# Mutating an antibody against a MarR-family regulator

An arginine on one helix of the target meets all three heavy-chain binding loops (CDRs) of the starting antibody Fv. The target is a MarR-family DNA-binding transcriptional regulator from Eubacteriales.

Target sequence: MEEETLGLIIRRISHAAKKETDNNLKRLNLTMSQGLVLEYLNNTPDEELTQRAIEQHFNLQHPTVSGILKRLEKNGFITTSVNQADRRVKNIYLTDKARAVELIARQDKKQMEETYVKGLTAQEIETLRGLLKKVLNNMTGE

Starting design: VH: EVKLVESEGGLVQPGSSMKFSCTASGFPFDKYGMAWVRQVPGKGLEWVANIFADGSRTDYLDSLKSRFIISRDNAKNILYLQMSSLKSEDTATYYCARTFNSWYPAYWGQGTTLTVSS VL: DIVMTQSQKFMSTSVGDRVSVTCKASQNIDNYVAWYQQKPGQSPKALIYSASNRLSGVPDRFTGSGSGTDFTLTINNVQSEDLAYFCQQDYDYKYTFGGGTKLEIK

The two are predicted to dock like this:
């Protein structure tokens, strides 16, 4: 029984978390890119919900974002309309289906957090959070 | 220009019922979730209820769930709050609000005051 | 339900000061916090969403910070019209508000 390095442990945790996220998104009929765009739209002020804003936020090209938006609209997560003040801009509206999916996604994230901390005391959780933030800061130069 | 105008408030006796309306203009009402938030004297702001754009889902503050009903008429652009079995602790200014993106109430009406007193 | 606690109900300050208004959630709510200002005789006005993002038109003297359970609204250059500040969680669609912090301007 050899001790794993911290780097290996972190990578295995990240892989397990990603696998769970992919399974949750698949259950919701969303790809990762669609899920990320929906999350962005659910957390962005309505006045800033344009295709250009999505392109800039994700650093993605216009055709890529257009494809994601078309699939989201086809599947009933958004509707779009031409901006009355600037016809070169499309307004994006979340549907109630998108709102309902966001609630499910937040419940899935909560469940994942509960899984991470199962068997830990409140003090252990706060210690772990502090240590992980310190490690993150070391890796990001912050 | 987003505009939300609540109906006139009033003074009512405990046990009474009352219905507020909120007339919305300046945005596509059927695309947005809506909420009621009240400001209770001495307690600050308290969320009352919200409703999905198509009316298919409502959520309430647990203590109000049995007495308050949120609804909407998308053909008339009106949000409603039906309040029954009113108590003195329901005395507050009630705000109609449009929610952003699912969640926080970003645009607020001017408010309307309900006083429940014997 | 998620409880939002603003432990300081009143804060004495002067025009031009820097103040920090704190808010604590009863559970981890990631960054799902909004901050509101309410001036006398007015409805609340949203200032900050997602813990740290200013809404359009909000002066940069307002900054939000924090994540998890502990959140702060920092107000630089306090002005005479500043009155009350509320935090609000939007994690579970129930929009629970803090009790508010009132600035008393000297």
């Amino acid at each position: 029984m050899e001790e794993e390095t911290l780097g290996l442990i972190i990578r295995r945790i990240s892989h397990a978390a990603k696998k769970e996220t992919d399974n949750n998104l698949k259950r919701l009929n969303l790809t990762m890119s669609q899920g990320l765009v929906l999350e962005y739209l659910n957390n962005t002020p309505d006045e800033e919900l344009t295709q250009r804003a999505i392109e800039q936020h994700f650093n993605l090209q216009h055709p890529t974002v257009s494809g994601i938006l078309k699939r989201l609209e086809k599947n009933g997560f958004i509707t779009t309309s031409v901006n009355q003040a600037d016809r070169r801009v499309k307004n994006i509206y979340l549907t109630d289906k998108a709102r309902a999916v966001e609630l499910i996604a937040r419940q899935d994230k909560k469940q994942m957090e509960e899984t991470y901390v199962k068997g830990l005391t409140a003090q252990e959780i706060e210690t772990l959070r502090g240590l992980l933030k310190k490690v993150l800061n070391n890796m990001t130069g912050e | 220009e987003v505009k939300l105008v609540e109906s006139e408030g009033g003074l009512v006796q405990p046990g009474s019922s009352m219905k507020f309306s909120c007339t919305a203009s300046g945005f596509p009402f059927d695309k947005y979730g809506m909420a009621w938030v009240r400001q209770v004297p001495g307690k600050g702001l308290e969320w009352v209820a919200n409703i999905f754009a198509d009316g298919s889902r409502t959520d309430y503050l647990d203590s109000l769930k049995s007495r308050f009903i949120i609804s909407r008429d998308n053909a008339k652009n009106i949000l409603y709050l039906q309040m029954s079995s009113l108590k003195s602790e329901d005395t507050a200014t009630y705000y109609c609000a449009r929610t952003f993106n699912s969640w926080y109430p970003a645009y607020w009406g001017q408010g309307t005051t309900l006083t429940v007193s014997s | 339900d998620i409880v939002m606690t603003q432990s300081q109900k009143f804060m004495s300050t002067s025009v031009g000061d820097r103040v920090s208004v704190t808010c604590k959630a009863s559970q981890n709510i990631d960054n799902y916090v909004a901050w509101y200002q309410q001036k006398p005789g007015q409805s609340p006005k949203a200032l900050i969403y997602s813990a740290s993002n200013r809404l359009s038109g909000v002066p940069d003297r307002f900054t939000g910070s924090g994540s998890g359970t502990d959140f702060t609204l920092t107000i630089n250059n306090v002005q005479s019209e500043d009155l009350a500040y509320f935090c609000q969680q939007d994690y579970d669609y129930k929009y629970t508000f803090g009790g508010g912090t009132k600035l008393e301007i000297k």

That arginine is Arg99. Numbering is sequential along each chain; antibody residues are marked heavy or light, and unmarked residues are the target's. All structures and binding outcomes here are computed predictions, not assay measurements.

## Variant 1

Heavy F52W enlarges a CDR-H2 ring resting against target Asp96 and Arg99. The variant outperforms the starting design in silico and is carried forward. Heavy Trp52 touches Asp96, Ala100 and Leu103, so it probably helps by covering more of the helix's nonpolar surface.

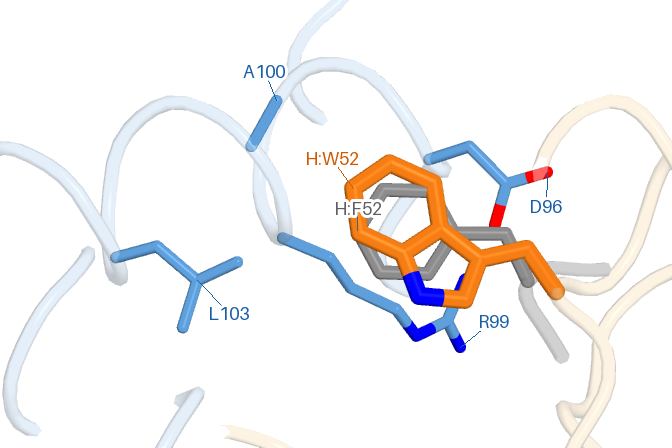
Heavy F52W, with the old side chain gray, the new one orange, and target Asp96, Arg99, Ala100 and Leu103 blue. Each close-up shows one of several predicted models, with close polar atoms joined by dashes; the text counts only contacts that most of the models share.

## Variant 2

Heavy D54Q/N101S replaces a CDR-H2 aspartate close to target Asp96 and a CDR-H3 asparagine contacting Asp46, Leu49 and Leu94. Predicted affinity is higher, and both mutations stay.

Heavy Gln54 retains a backbone hydrogen bond to Asp96 without the like charge, while heavy Ser101 hydrogen-bonds to Asp46 and Arg99. Heavy Ser56 also gains a bond to Asp96. Reduced repulsion is a plausible cause, though neither mutation is tested alone.

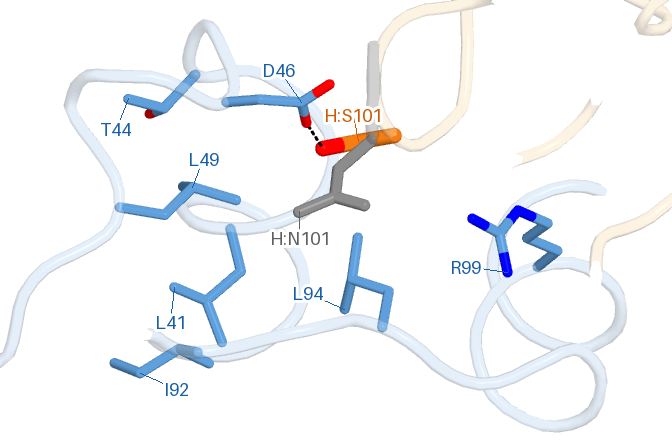
Heavy N101S near target Asp46, Leu49, Leu94 and Arg99.

## Variant 3

Heavy A53S/F100Y adds hydroxyls to a CDR-H2 alanine whose backbone bonds to target Asp96 and a CDR-H3 phenylalanine lying against Asp46 and Glu47. Predicted affinity hardly moves, so neither is kept. New hydrogen bonds reach Asp96, Arg99 and Glu47, but may only repay the cost of displacing water.

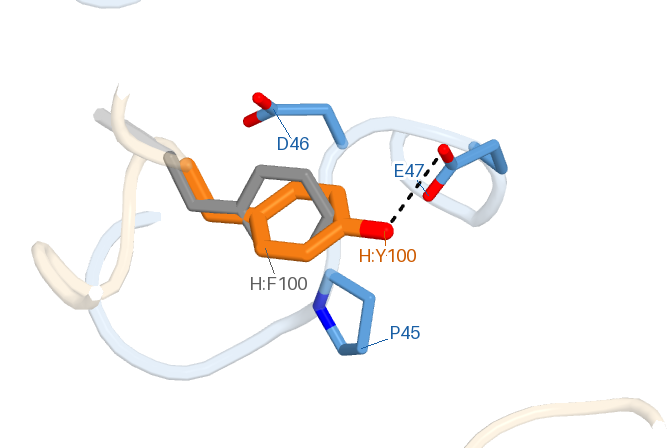
Heavy F100Y beside target Pro45, Asp46 and Glu47.

## Variant 4

Heavy W52R/S56T alters the CDR-H2 contacts around target Asp96, while light Y49I/Y91E replaces a framework tyrosine on Pro45 and a CDR-L3 tyrosine on Arg106. The variant is expected to be a far weaker binder and is discarded. It cannot be placed reliably on the target. Losing three aromatic contacts could be responsible, but no mutation can be singled out.

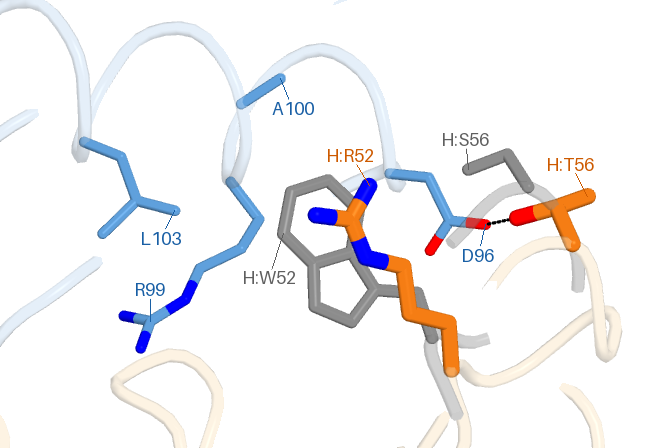
Heavy W52R/S56T with target Asp96, Arg99, Ala100 and Leu103.

## Variant 5

Heavy F100Y revisits the ring on target Asp46 and Glu47, joined by light D90Q, at a CDR-L3 residue whose backbone bonds to Arg106. The pair ties in silico with the best design so far and is set aside. Heavy Tyr100 again bonds to Glu47, and light Gln90 preserves the backbone bond, which presumably depends little on the side chain.

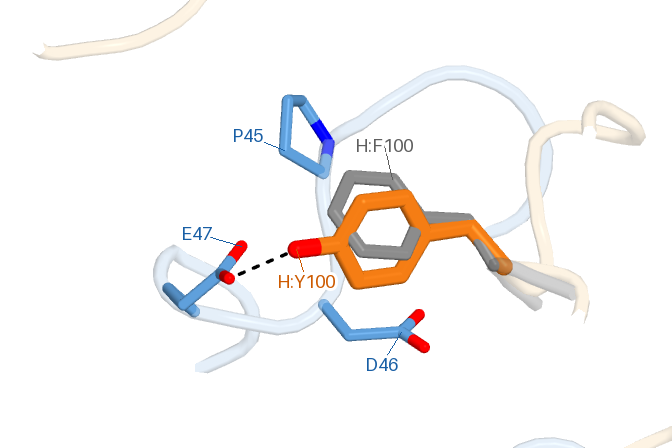
Heavy F100Y with target Pro45, Asp46 and Glu47.

## Variant 6

Heavy F100D swaps that same ring for an acid beside target Asp46 and Glu47. Predicted affinity is about the same, and the phenylalanine stays. Heavy Asp100 touches Pro45 and bonds to the Asp46 backbone, perhaps offsetting the repulsion between like charges.

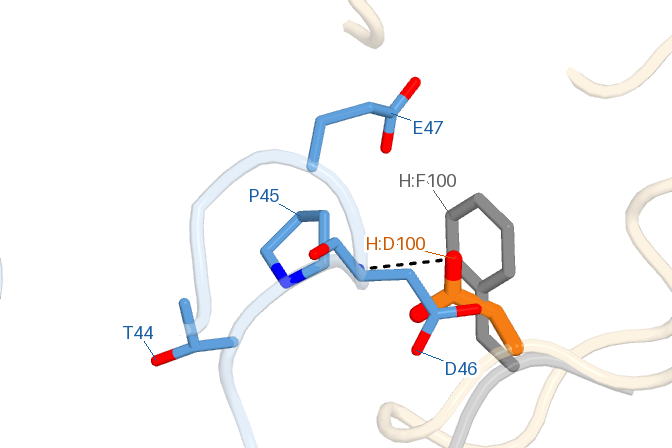
Heavy F100D near target Thr44, Pro45, Asp46 and Glu47.

## Variant 7

Heavy W103F shrinks a CDR-H3 tryptophan that, in the best design so far, only grazes target Asn42 and Arg106. The variant performs comparably in silico and is not adopted. Heavy Phe103 settles against Arg99, Glu102 and Arg106, suggesting that a smaller ring can serve here.

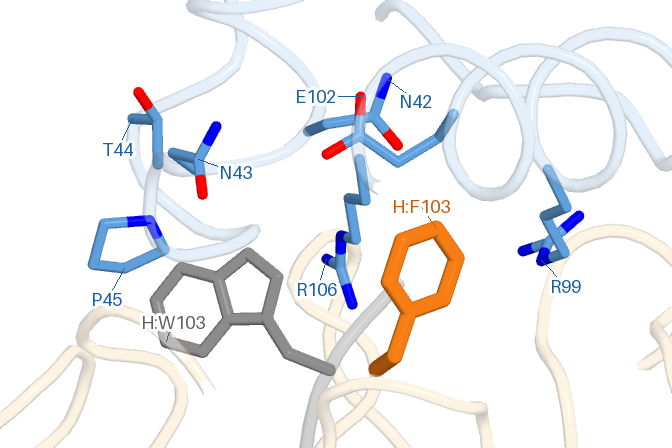
Heavy W103F near target Asn42, Arg99, Glu102 and Arg106.

## Variant 8

Heavy G33P/F100Y comes with light L55H/D90Q. The CDR-H1 glycine and CDR-L2 leucine only brush target Arg99 and Pro45, respectively; the phenylalanine meets Asp46 and Glu47, and the aspartate's backbone holds Arg106. This variant is expected to be a stronger binder, and all four mutations are carried forward.

Heavy Pro33 rests against Arg99, heavy Tyr100 bonds to Glu47, light Gln90 keeps its backbone bond, and light His55 makes no lasting contact. Since two of these mutations changed little in variant 5, the proline is an attractive explanation, adding contact and perhaps stiffening its loop. The histidine or the combination could also matter.

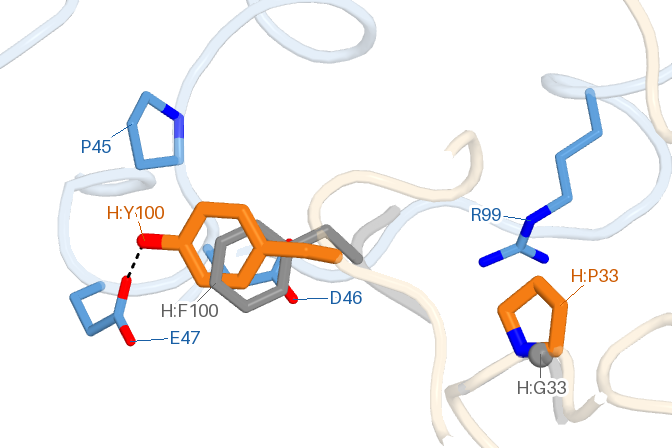
Heavy G33P/F100Y with target Pro45, Asp46, Glu47 and Arg99.

## Variant 9

Heavy W52F/R57L/S102T/W103Y changes, in order, the ring spanning target Asp96 to Leu103, an arginine skimming Leu103, a serine bonded to Arg99, and a tryptophan now contacting Asn42, Glu102, Leu103 and Arg106. It underperforms in silico and is dropped.

Both smaller rings lose Leu103, and heavy Thr102 trades Arg99 for Asn42 and Asn43. Thinner coverage of the helix is a likely cause, though the individual effects cannot be separated.

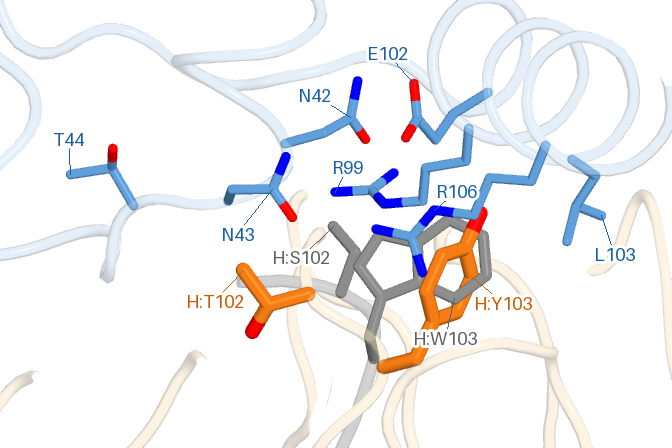
Heavy S102T/W103Y near target Asn42, Asn43, Arg99, Glu102, Leu103 and Arg106.

## Variant 10

Light Y32R/Y93F replaces a CDR-L1 tyrosine on target Arg106 and a CDR-L3 tyrosine on Arg99 and Leu103. Predicted affinity holds roughly level, and neither mutation is retained. Light Arg32 bonds to Asn43 but nears the positive Arg106, while light Phe93 loses steady contact. Gains and losses may cancel.

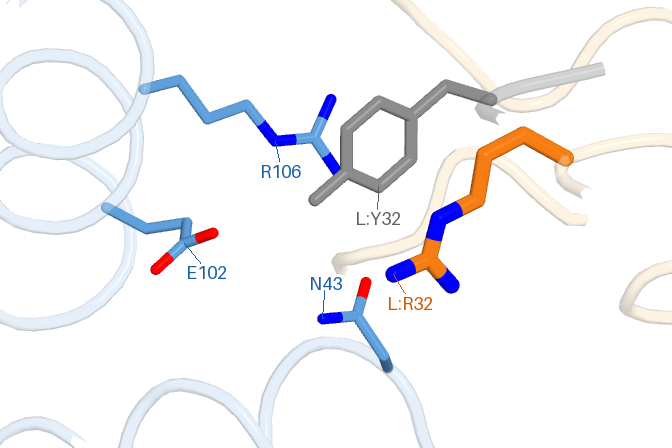
Light Y32R with target Asn43, Glu102 and Arg106.

## Variant 11

Heavy Y100L removes a ring lying along target Pro45, Asp46 and Glu47, and light Y32F takes the hydroxyl from a ring on Arg106. Expected binding is similar, so both tyrosines remain. Heavy Leu100 still touches Pro45 and Asp46, and light Phe32 still meets Arg106, suggesting that neither hydroxyl is essential.

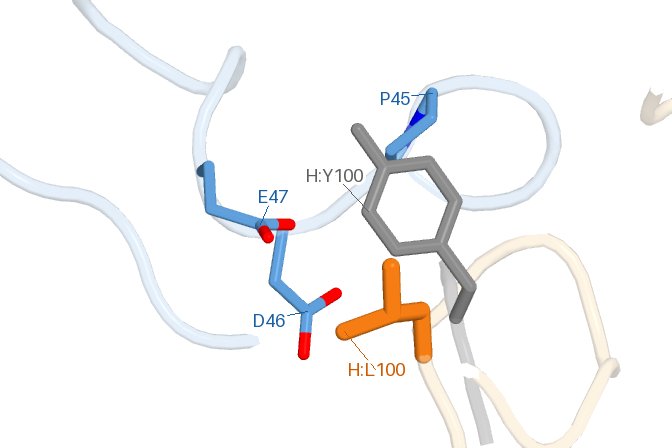
Heavy Y100L beside target Pro45, Asp46 and Glu47.

## Variant 12

Heavy P33W puts a large ring in place of the proline against target Arg99. Predicted affinity is lower, and the proline stays. Heavy Trp33 touches Arg99 and bonds to Asp96, but heavy Lys31 loses its backbone bond to Arg99 and heavy Tyr107 its bond to Glu47. The extra bulk probably unsettles the surrounding fit.

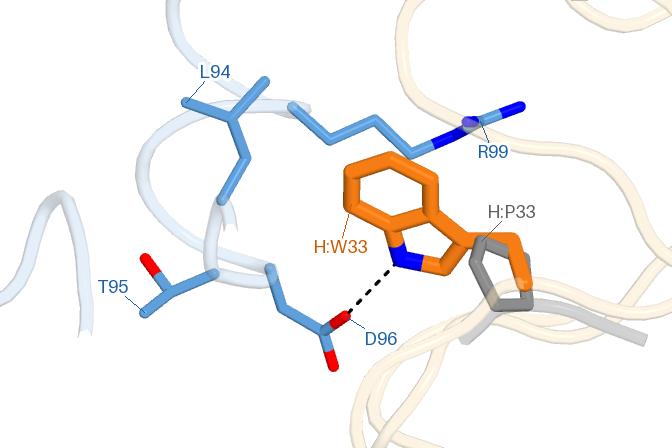
Heavy P33W near target Leu94, Thr95, Asp96 and Arg99.

## Variant 13

Heavy Y32R/W52K/S102Y replaces the CDR-H1 ring on target Asp46 and Tyr93, the tryptophan on the helix and the serine bonded to Arg99; light Y49V removes the ring on Pro45. The variant underperforms badly in silico and is rejected. No trustworthy arrangement of the complex emerges. As in variant 4, the loss of several aromatic contacts is a possible cause.

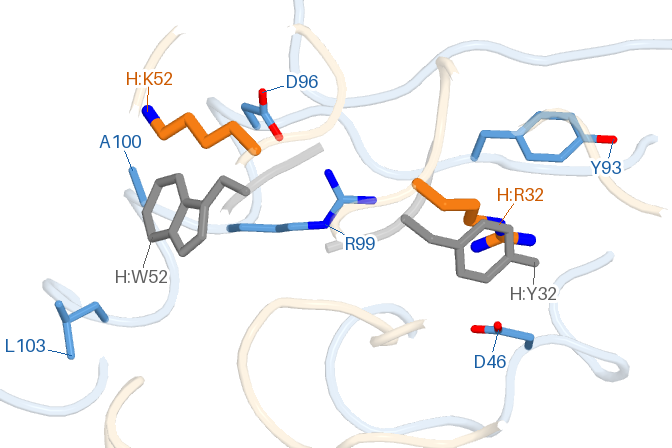
Heavy Y32R/W52K with target Asp46, Tyr93, Asp96, Arg99, Ala100 and Leu103.

## Variant 14

Heavy Y32G/R57H/S101K alters the ring on target Asp46 and Tyr93, the arginine grazing Leu103, and the serine bonded to the Thr44 and Asp46 backbone. Light Y93R replaces a ring on Arg99 and Leu103. A weaker binder is expected, so none is kept.

Heavy Lys101 forms a salt bridge with Asp46, but heavy Gly32 gives up the tyrosine's contacts and light Arg93 retains only Leu103. The new charge pair apparently cannot make up for the combined losses.

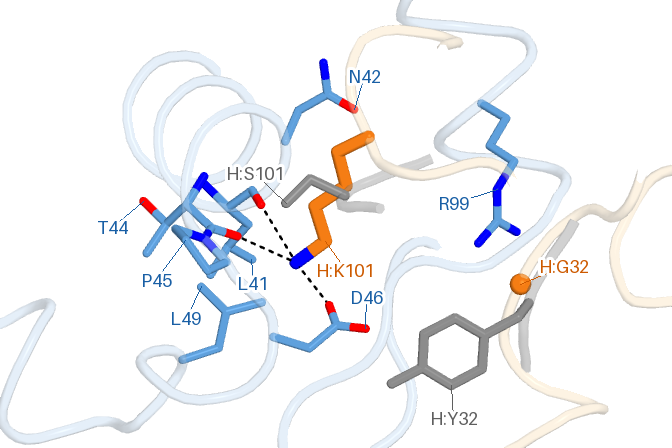
Heavy Y32G/S101K near target Leu41, Asn42, Thr44, Asp46 and Arg99.

## Variant 15

Heavy T99S trims a methyl group from a CDR-H3 residue in marginal contact with target Asp46. Predicted affinity is essentially unchanged, and the threonine stays. Heavy Ser99 has no persistent target contact, and heavy Tyr107 loses its Glu47 bond, which suggests that this bond alone contributes little.

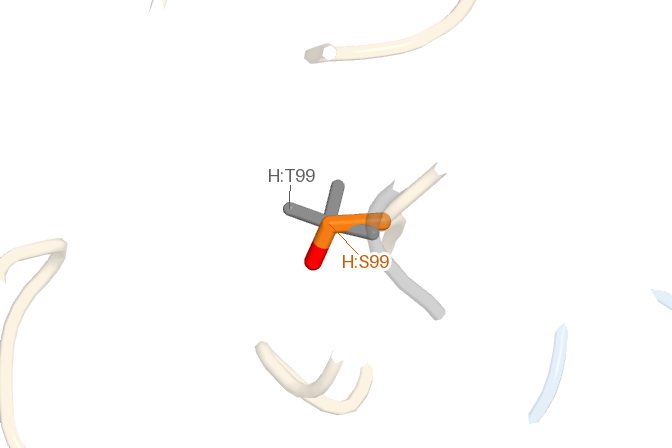
Heavy T99S, with no target residue near enough to draw.

## The final design and what the target favors

The best design overall is variant 8: VH: EVKLVESEGGLVQPGSSMKFSCTASGFPFDKYPMAWVRQVPGKGLEWVANIWAQGSRTDYLDSLKSRFIISRDNAKNILYLQMSSLKSEDTATYYCARTYSSWYPAYWGQGTTLTVSS VL: DIVMTQSQKFMSTSVGDRVSVTCKASQNIDNYVAWYQQKPGQSPKALIYSASNRHSGVPDRFTGSGSGTDFTLTINNVQSEDLAYFCQQQYDYKYTFGGGTKLEIK

It carries heavy G33P/F52W/D54Q/F100Y/N101S and light L55H/D90Q. Its interface is modelled confidently, and its predicted affinity is far higher than the starting design's.

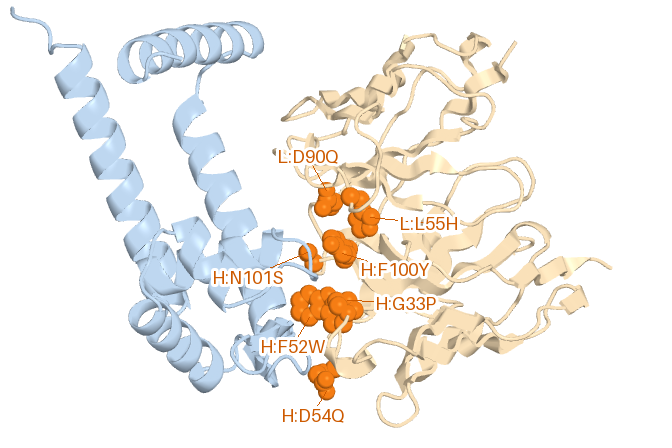
The final complex, with the target pale blue, the binder pale orange and the mutated side chains as orange spheres.

The predictions favor close coverage of the target helix from Asp96 to Arg106. Tryptophan at heavy 52 has the clearest support, and compact proline is preferred to tryptophan at heavy 33. Neutral heavy Gln54 beside Asp96 and small, polar heavy Ser101 are favored as a pair. Heavy Ser102 bonds to Arg99, heavy 103 accepts tryptophan or phenylalanine, and the CDR-L3 backbone holds Arg106.

On the neighboring target loop, heavy Arg98 pairs with Asp46, although it is never varied. Heavy 100 tolerates aromatic, aliphatic and acidic side chains, and extra hydrogen bonds there bring little predicted benefit. The predictions argue against crowding heavy 33, and against jointly stripping rings from heavy Tyr32 and Trp52 and light Tyr49, Tyr91 and Tyr93, whose losses are tested only in combinations.